Designing a minibinder against uracil-DNA glycosylase

The target was uracil-DNA glycosylase, with the sequence: MTITNNSWDALIQREKKKDYLNDLDWALAREYKTKKIYPPKGQIFEALKKTPKENVKVVILGQDPYHGEGQAHGMAFSVNHGVKIPPSLRNMYKELENEYDVPFSRDGNLEDWAKDGVLLLNPILTVEEGKPLSHEKLGWQRFTDEIIDELEKQDQPIVYLLWGSKAR

The starting minibinder was: MRDDETPEEFLDRVIELLRGNREVAKLLRLAKRKVERGEGSSIQVVRRGGPYIYVDDDDDDDDDEDFSEELFERQARLLQRKRRR

Folding the sequences together gives this model.
């Protein structure tokens, strides 16, 4: 069974042959078994699943998944339908509202952006409940660096957005 | 990005490709204007351009203080590397 069932599976299969990802998979199995880890295991690669490699036009980089119950579903900044919009996404919406002088109101699920070519990528793809950046050292950044490197090989133009608060 | 294309021209081209999603197009235009105003933000341009980093200047919500400056800077450096030939 393929992980994304799209063009990302070749990269994922390649990385799975490497020791660091084997170690990461082992660590994740223990974490999901013994702790509350987000997103749900089947949604870890949801951003890659929704935005195939050849469709990427914009990459929005976050950091790690939301660490509250019911929030994360595998896409940076995005929350499940009906969930309170978290501060990072609210700030993004507020910036849009202020710049265009029109109300900007919508649900916090950004799947429609993903379907239109926005890769909503956290460099760290899992997190323990209530413990932001708790999985920072599991090896995720090496994996997501490979995603960025693979995108550099694509023929289409790609824009990267790093969204940070108070980065001065 | 094409050899004779400015980063602004490149960004305009991507915005046009995304005109069917008005929210994303607005986001890219906002990022472009912040870069033009010198507000310490940019949009990362892959393939030929230097990276552009969009920086949100708004007050942080005090409910979510999990931002890592170190991780942000690492990502920025990764994106600023020149492509290998």
């Amino acid at each position: 069974m393929t992980i994304t069932n799209n063009s990302w599976d070749a990269l994922i299969q390649r990385e799975k042959k490497k020791d660091y990802l084997n170690d990461l998979d082992w660590a994740l199995a223990r974490e999901y078994k013994t702790k509350k880890i987000y997103p749900p295991k089947g949604q870890i690669f949801e951003a890659l699943k929704k935005t195939p490699k050849e469709n990427v036009k914009v990459v929005i980089l976050g950091q790690d998944p939301y660490h509250g119950e019911g929030q994360a579903h595998g896409m940076a900044f995005s929350v499940n339908h009906g969930v309170k919009i978290p501060p990072s996404l609210r700030n993004m919406y507020k910036e849009l509202e202020n710049e265009y002088d029109v109300p900007f109101s919508r649900d916090g699920n950004l799947e429609d952006w993903a379907k239109d070519g926005v890769l909503l990528l956290n460099p760290i793809l899992t997190v323990e409940e209530g413990k932001p950046l708790s999985h920072e050292k599991l090896g995720w950044q090496r994996f997501t660096d490979e995603i960025i490197d693979e995108l550099e090989k694509q023929d289409q133009p790609i824009v990267y957005l790093l969204w940070g608060s108070k980065a001065r | 990005m094409r050899d004779d294309e400015t980063p602004e021209e490149f960004l305009d081209r991507v915005i046009e490709l995304l005109r069917g999603n008005r929210e994303v197009a607005k986001l890219l235009r906002l990022a472009k204007r912040k870069v033009e105003r010198g507000e310490g933000s940019s949009i990362q341009v892959v393939r030929r351009g230097g990276p552009y980093i969009y920086v949100d200047d708004d007050d942080d919500d005090d409910d979510d203080e999990d931002f890592s400056e170190e991780l942000f800077e690492r990502q920025a450096r990764l994106l600023q590397r020149k492509r290998r030939r």

Structures and outcomes alike were computed rather than measured, with each verdict based on a modelled interface.

In our computational screen, p.Gln44Asn/p.Glu69Asp was predicted to leave binding essentially unchanged. Each mutation shortened a polar side chain. Binder position 44, in the first strand, only grazed the target near Leu162, and position 69, in the third helix, traded a faint contact with target Ala167 for one with Arg168. The starting design remained the baseline.

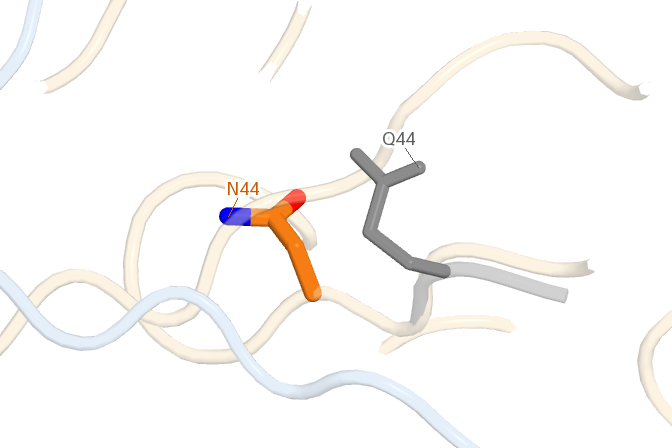
Close-up of p.Gln44Asn with the old binder laid onto the new pose, the old side chain gray and the new orange; target residues, blue in these views, are too distant to be drawn. These views use one predicted model apiece and draw its polar contacts as dashes; some don't hold up in repeat predictions, and the text doesn't count them.

Against the target, p.Pro51Leu was predicted to perform better than the baseline. Pro51, in the binder's second strand, had made no consistent contact. Leu51 rested against target Val159 and formed backbone hydrogen bonds with target Ile158 and Tyr160, while binder Asp57 gained one with target Gly164. Proline lacks a backbone NH, so replacing it probably let the two strands pair properly. This mutant became the baseline.

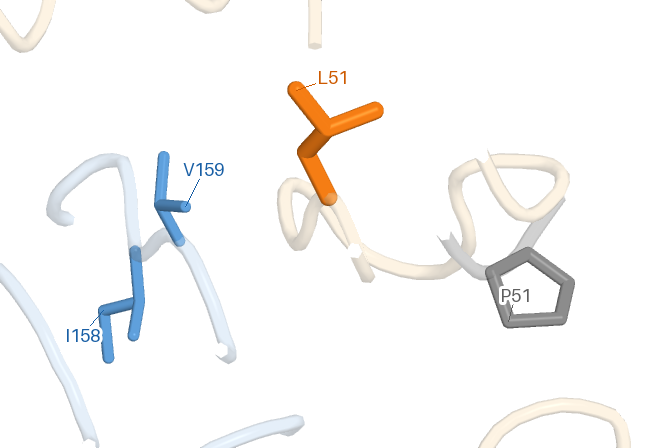
Close-up of p.Pro51Leu, with the old binder laid onto the new pose, beside target Ile158 and Val159.

For p.Leu17Trp/p.Leu30Tyr/p.Asp57Gly, the predicted binding verdict was unfavorable. In the binder's first helix, Trp17 kept leucine's contacts with target Lys57 and Pro157. In the second, Tyr30 added hydrogen bonds to target Glu95 and Tyr100. In a loop, Gly57 kept the backbone bond to target Gly164 but no longer touched Trp163. Binder Lys34 also lost its salt bridge with target Glu95. The lost contacts may have outweighed the new bonds, but no single mutation could be blamed, and none was kept.

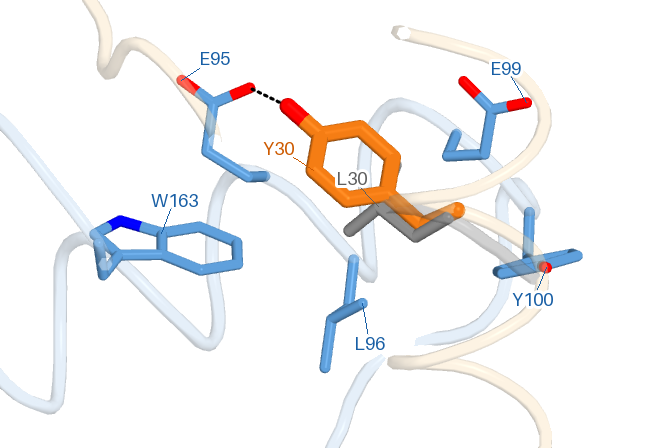
Close-up of p.Leu30Tyr among target Glu95, Leu96, Glu99, Tyr100 and Trp163.

With p.Gly40Val/p.Asp58Arg/p.Leu79Trp, predicted affinity roughly matched the baseline. Binder loop position 40 made no lasting contact either way. Arg58, in another loop, removed a negative charge near target Glu95 but only brushed Lys166 and Arg168. Trp79, in the binder's third helix, retained contacts with target Leu61 and Leu162 and also reached Ile148. Hydrophobic contacts lost elsewhere may have offset this, and the baseline stood.

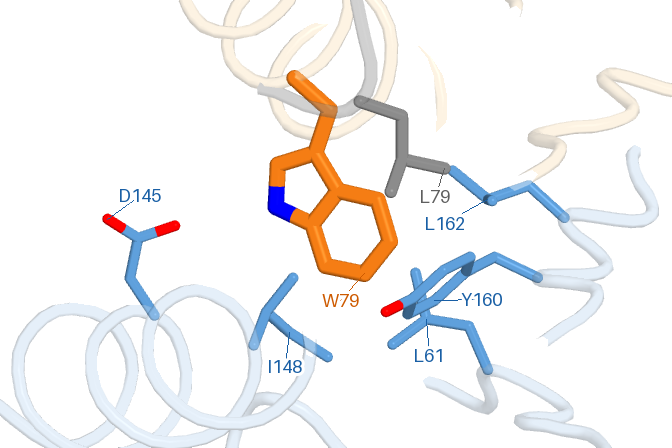
Close-up of p.Leu79Trp among target Leu61, Asp145, Ile148, Tyr160 and Leu162.

The mutant p.Val24Tyr/p.Tyr54Val/p.Phe72Tyr was predicted to leave binding about the same. Tyr24, in the binder's second helix, still lay against target Trp113 and Val118 and added a hydrogen bond to Asp116. Binder Asn21 lost its own bond to that aspartate, suggesting an exchange with little net gain. Binder Val54, in the second strand, still met target Leu162, and Tyr72, in the third helix, stayed on target Leu162, Trp163 and Gly164. These mutations were not carried forward.

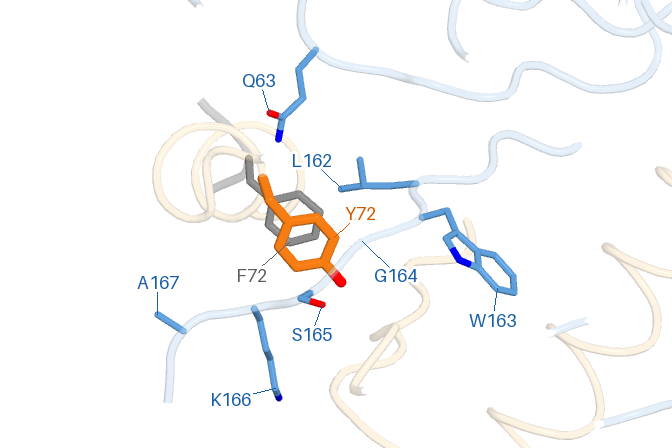
Close-up of p.Phe72Tyr near target Leu162, Trp163, Gly164 and Lys166.

Against the target, p.Asp57Ser/p.Asp59Ile/p.Glu65Pro was expected to outperform the baseline. All three mutations removed charges from the binder's acidic loop. Asp57 had sat near the like-charged target Glu95, whereas Ser57 hydrogen-bonded to it and kept the backbone bond to Gly164. Binder position 59 went from marginal contact to an isoleucine lying against target Lys94 and Glu95, whose side chains have nonpolar stems. Binder Pro65 only skimmed target Pro87. Replacing repulsion with a hydrogen bond and adding packing plausibly helped, though the effects were not separated. All three entered the baseline.

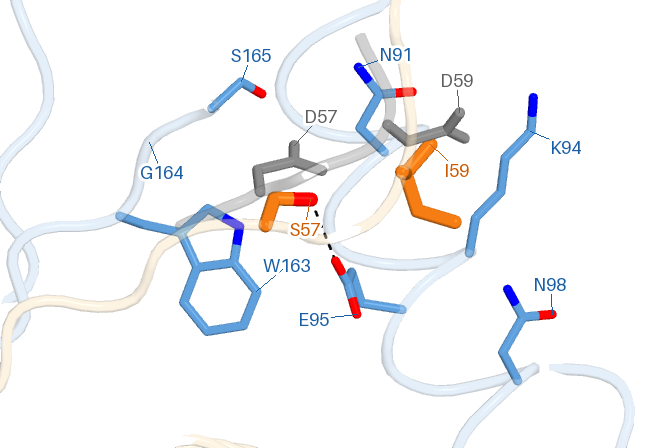
Close-up of p.Asp57Ser/p.Asp59Ile near target Asn91, Lys94, Glu95 and Gly164.

For p.Lys26Leu, the computed binding verdict was neutral. Both side chains, on the binder's second helix, leaned on target Tyr100. A backbone hydrogen bond to that tyrosine disappeared, while binder Leu30 gained contact with it. The lysine's charge therefore seemed dispensable, but the baseline retained it.

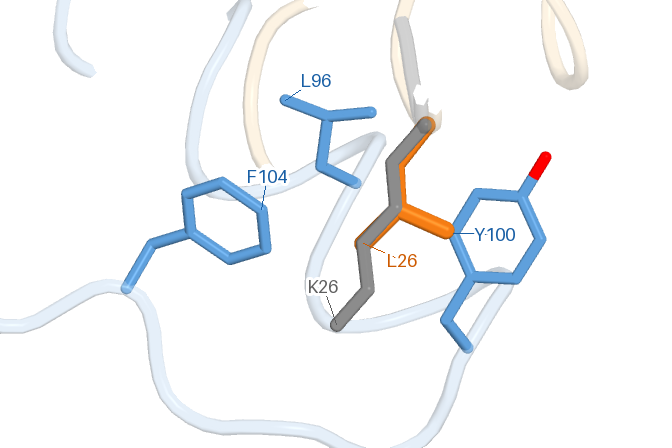
Close-up of p.Lys26Leu beside target Leu96, Tyr100 and Phe104.

With p.Leu17Glu/p.Asp56Arg/p.Leu78Arg, predicted affinity increased over the baseline. Binder Glu17 largely gave up leucine's packing against target Lys57 and Pro157. At the end of the binder's second strand, Asp56 had bonded to the backbone of target Lys166; Arg56 instead bonded to that of Ser165 and lay against Gly164. In the third helix, Leu78 had no stable partner in the baseline, whereas Arg78 formed a salt bridge with target Asp145. This charge pairing was a plausible contributor, though it was not tested alone. The triple mutant became the baseline.

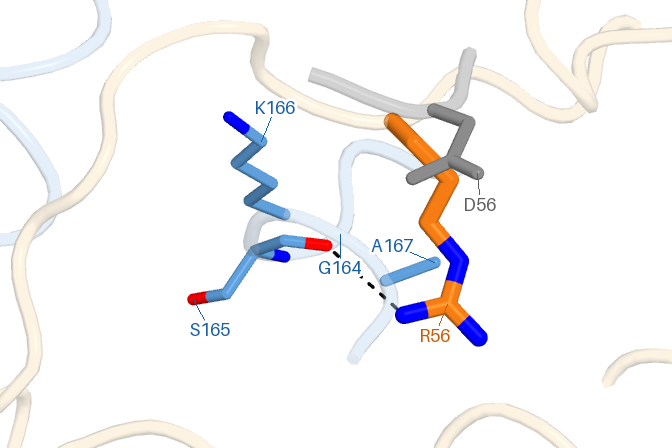
Close-up of p.Asp56Arg beside target Gly164, Ser165, Lys166 and Ala167.

In the screen, p.Tyr52Phe/p.Arg83Leu was predicted to strengthen binding. In the binder's second strand, Tyr52 had touched target Tyr160 and hydrogen-bonded to Glu152; Phe52 sat against Leu162 instead. In the third helix, Arg83 had formed a salt bridge with target Glu152; Leu83 nestled against Glu152 and Tyr160. Binder Lys82 also gained contact with target Ile148. Nonpolar packing apparently suited this patch better than the two polar bonds, even though the binder's first helix lost some contacts. Both mutations joined the baseline.

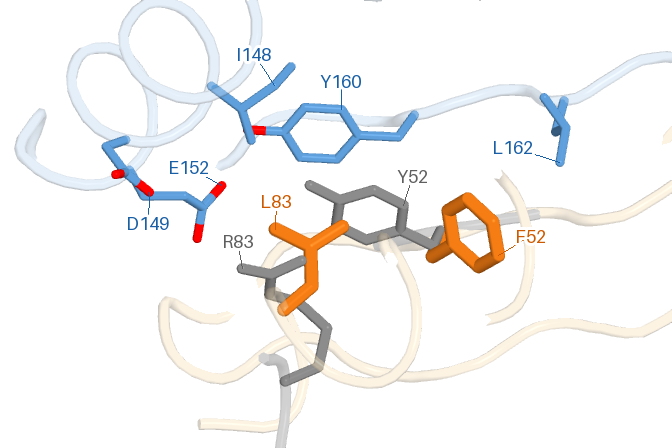
Close-up of p.Tyr52Phe/p.Arg83Leu among target Ile148, Asp149, Glu152, Tyr160 and Leu162.

Against the target, p.Arg33Glu/p.Leu71Met was modelled as roughly on par with the baseline. In the binder's second helix, Glu33 replaced a salt bridge to target Glu99 with a pairing of like charges, and binder Glu23 lost its bridge to target Arg106. In the third helix, the longer Met71 kept contacts with target Gln63 and Leu133 and added Pro123 and Ile124. Better packing may have balanced poorer electrostatics. Neither mutation was retained.

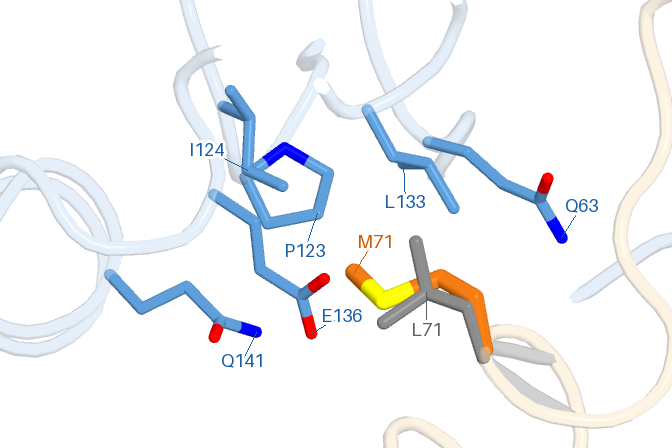
Close-up of p.Leu71Met near target Gln63, Pro123, Ile124 and Leu133.

For p.Val24Met/p.Gly49Arg/p.Tyr54Ala, the predicted verdict on binding was unfavorable. Binder Met24 added target Ile60 to its contacts with Trp113 and Val118, and binder Ala54 touched target Leu162, which the tyrosine had only grazed. Arg49, at the start of the binder's second strand, gained hydrogen bonds to the backbone of target Gln154 and Ile158. However, binder Arg48 lost its hold on target Glu152, and binder Leu28 left target Val58. With gains at every mutated position, the contacts did not clearly explain the decline. The baseline was kept.

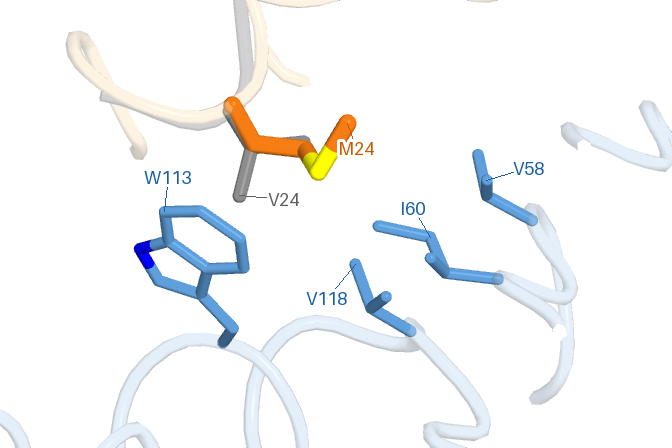
Close-up of p.Val24Met among target Val58, Ile60, Trp113 and Val118.

With p.Ser57Thr, computed affinity was level with the baseline. This binder loop residue kept its backbone bond to target Gly164, but exchanged its hydrogen bond to Glu95 for bonds to Trp163 and Gly164, while still touching Glu95. Either small hydroxyl side chain seemed to fit, so the particular bond to Glu95 was probably not essential. Serine stayed.

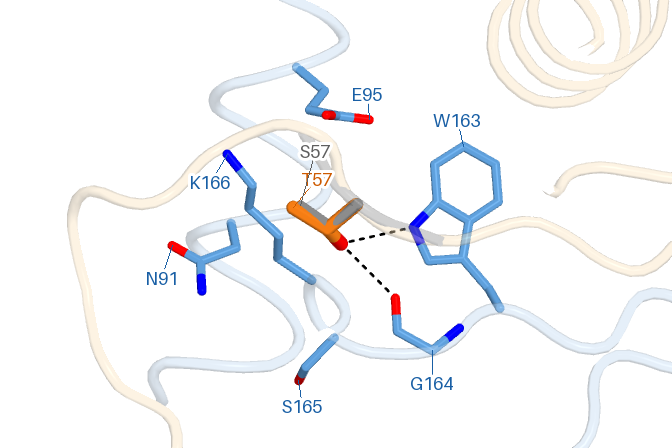
Close-up of p.Ser57Thr near target Glu95, Trp163, Gly164 and Ser165.

The mutation p.Met1Pro was predicted to have little effect on binding. At the binder's N-terminus, proline settled against target Pro157, which methionine had scarcely reached. Such a peripheral contact presumably added little, and the baseline did not change.

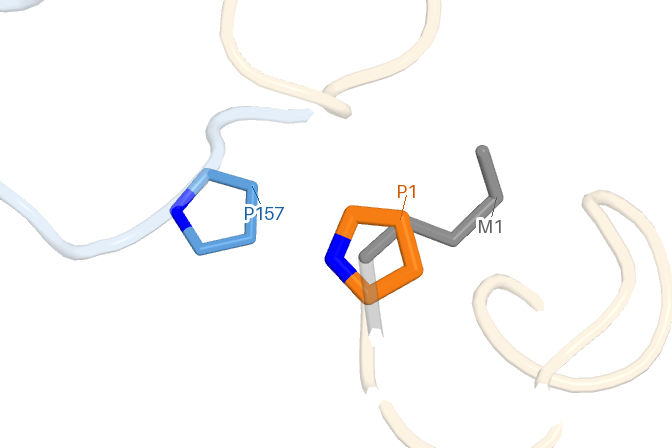
Close-up of p.Met1Pro beside target Pro157.

Against the target, p.Leu18Gln/p.Glu23Val/p.Asp60Leu was predicted to perform worse than the baseline. Gln18, in the binder's first helix, still met target Lys57, and loop residue 60 shifted from target Lys166 to Trp163 and Gly164. In the second helix, Glu23 had formed a salt bridge with target Arg106, hydrogen-bonded to Trp113 and touched Phe104. Val23 kept only a nonpolar contact with Trp113. Binder Phe10 and Val14 also left target Val159. These losses together offered a likelier explanation than the Arg106 bridge alone, which had also disappeared in an earlier neutral mutant. The mutations were discarded.

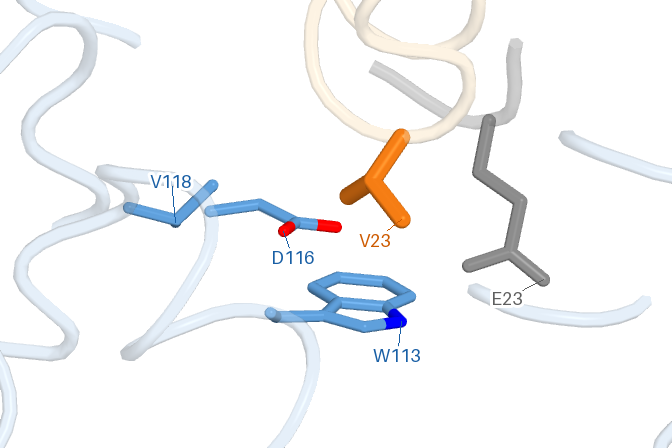
Close-up of p.Glu23Val, with the old binder laid onto the new pose, near target Trp113, Asp116 and Val118.

For p.Leu30Arg/p.Gln75Leu, the modelled binding verdict was neutral. In the binder's second helix, Arg30 formed a salt bridge with target Glu95 and still touched Trp163, but gave up leucine's packing against Leu96 and Glu99. In the third helix, Leu75 kept contact with target Pro123 and added Leu162. Gains and losses appeared to cancel, and the baseline held.

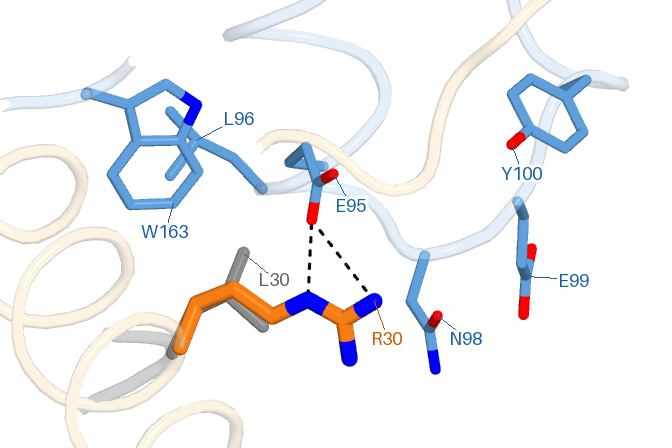
Close-up of p.Leu30Arg among target Glu95, Leu96, Glu99 and Trp163.

The best design overall therefore carried p.Leu17Glu/p.Pro51Leu/p.Tyr52Phe/p.Asp56Arg/p.Asp57Ser/p.Asp59Ile/p.Glu65Pro/p.Leu78Arg/p.Arg83Leu. It was predicted to bind far better than the starting design, and its interface was modelled with confidence.

Its sequence was: MRDDETPEEFLDRVIEELRGNREVAKLLRLAKRKVERGEGSSIQVVRRGGLFIYVRSDIDDDDDPDFSEELFERQARRLQRKLRR

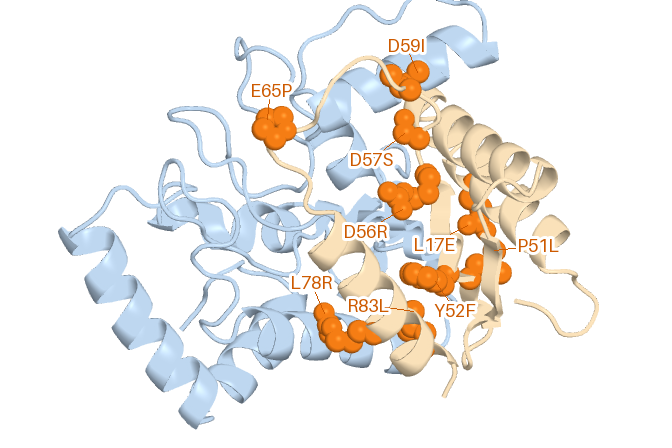
The whole final complex, with the target pale blue, the binder pale orange and side chains that differ from the start shown as orange spheres.

Taken together, the predictions favored a binder strand, spanning positions 51 to 57, that paired its backbone with target Ile158 through Gly164. Replacing proline at position 51 was the only improvement traced to a single mutation. Nonpolar side chains surrounded this pairing: binder Phe10 and Val14 met target Val159, Val24 and Leu27 met target Trp113, Leu30 met target Leu96 and Trp163, Phe52 and Phe72 met target Leu162, and Leu83 met target Tyr160. Several of these were never varied, so their importance was inferred from structure alone.

Around that core, the predictions favored a small hydroxyl residue at binder position 57 and a hydrophobic one at 59, both near target Glu95. They also favored designs with complementary charges, such as binder Arg78 opposite target Asp145 and binder Glu23 opposite target Arg106, although most of this evidence came from combined mutations. They argued against proline within the pairing strand and, more tentatively, against stripping the polar contacts from position 23 or adding bulk merely to collect contacts, which often came with losses elsewhere.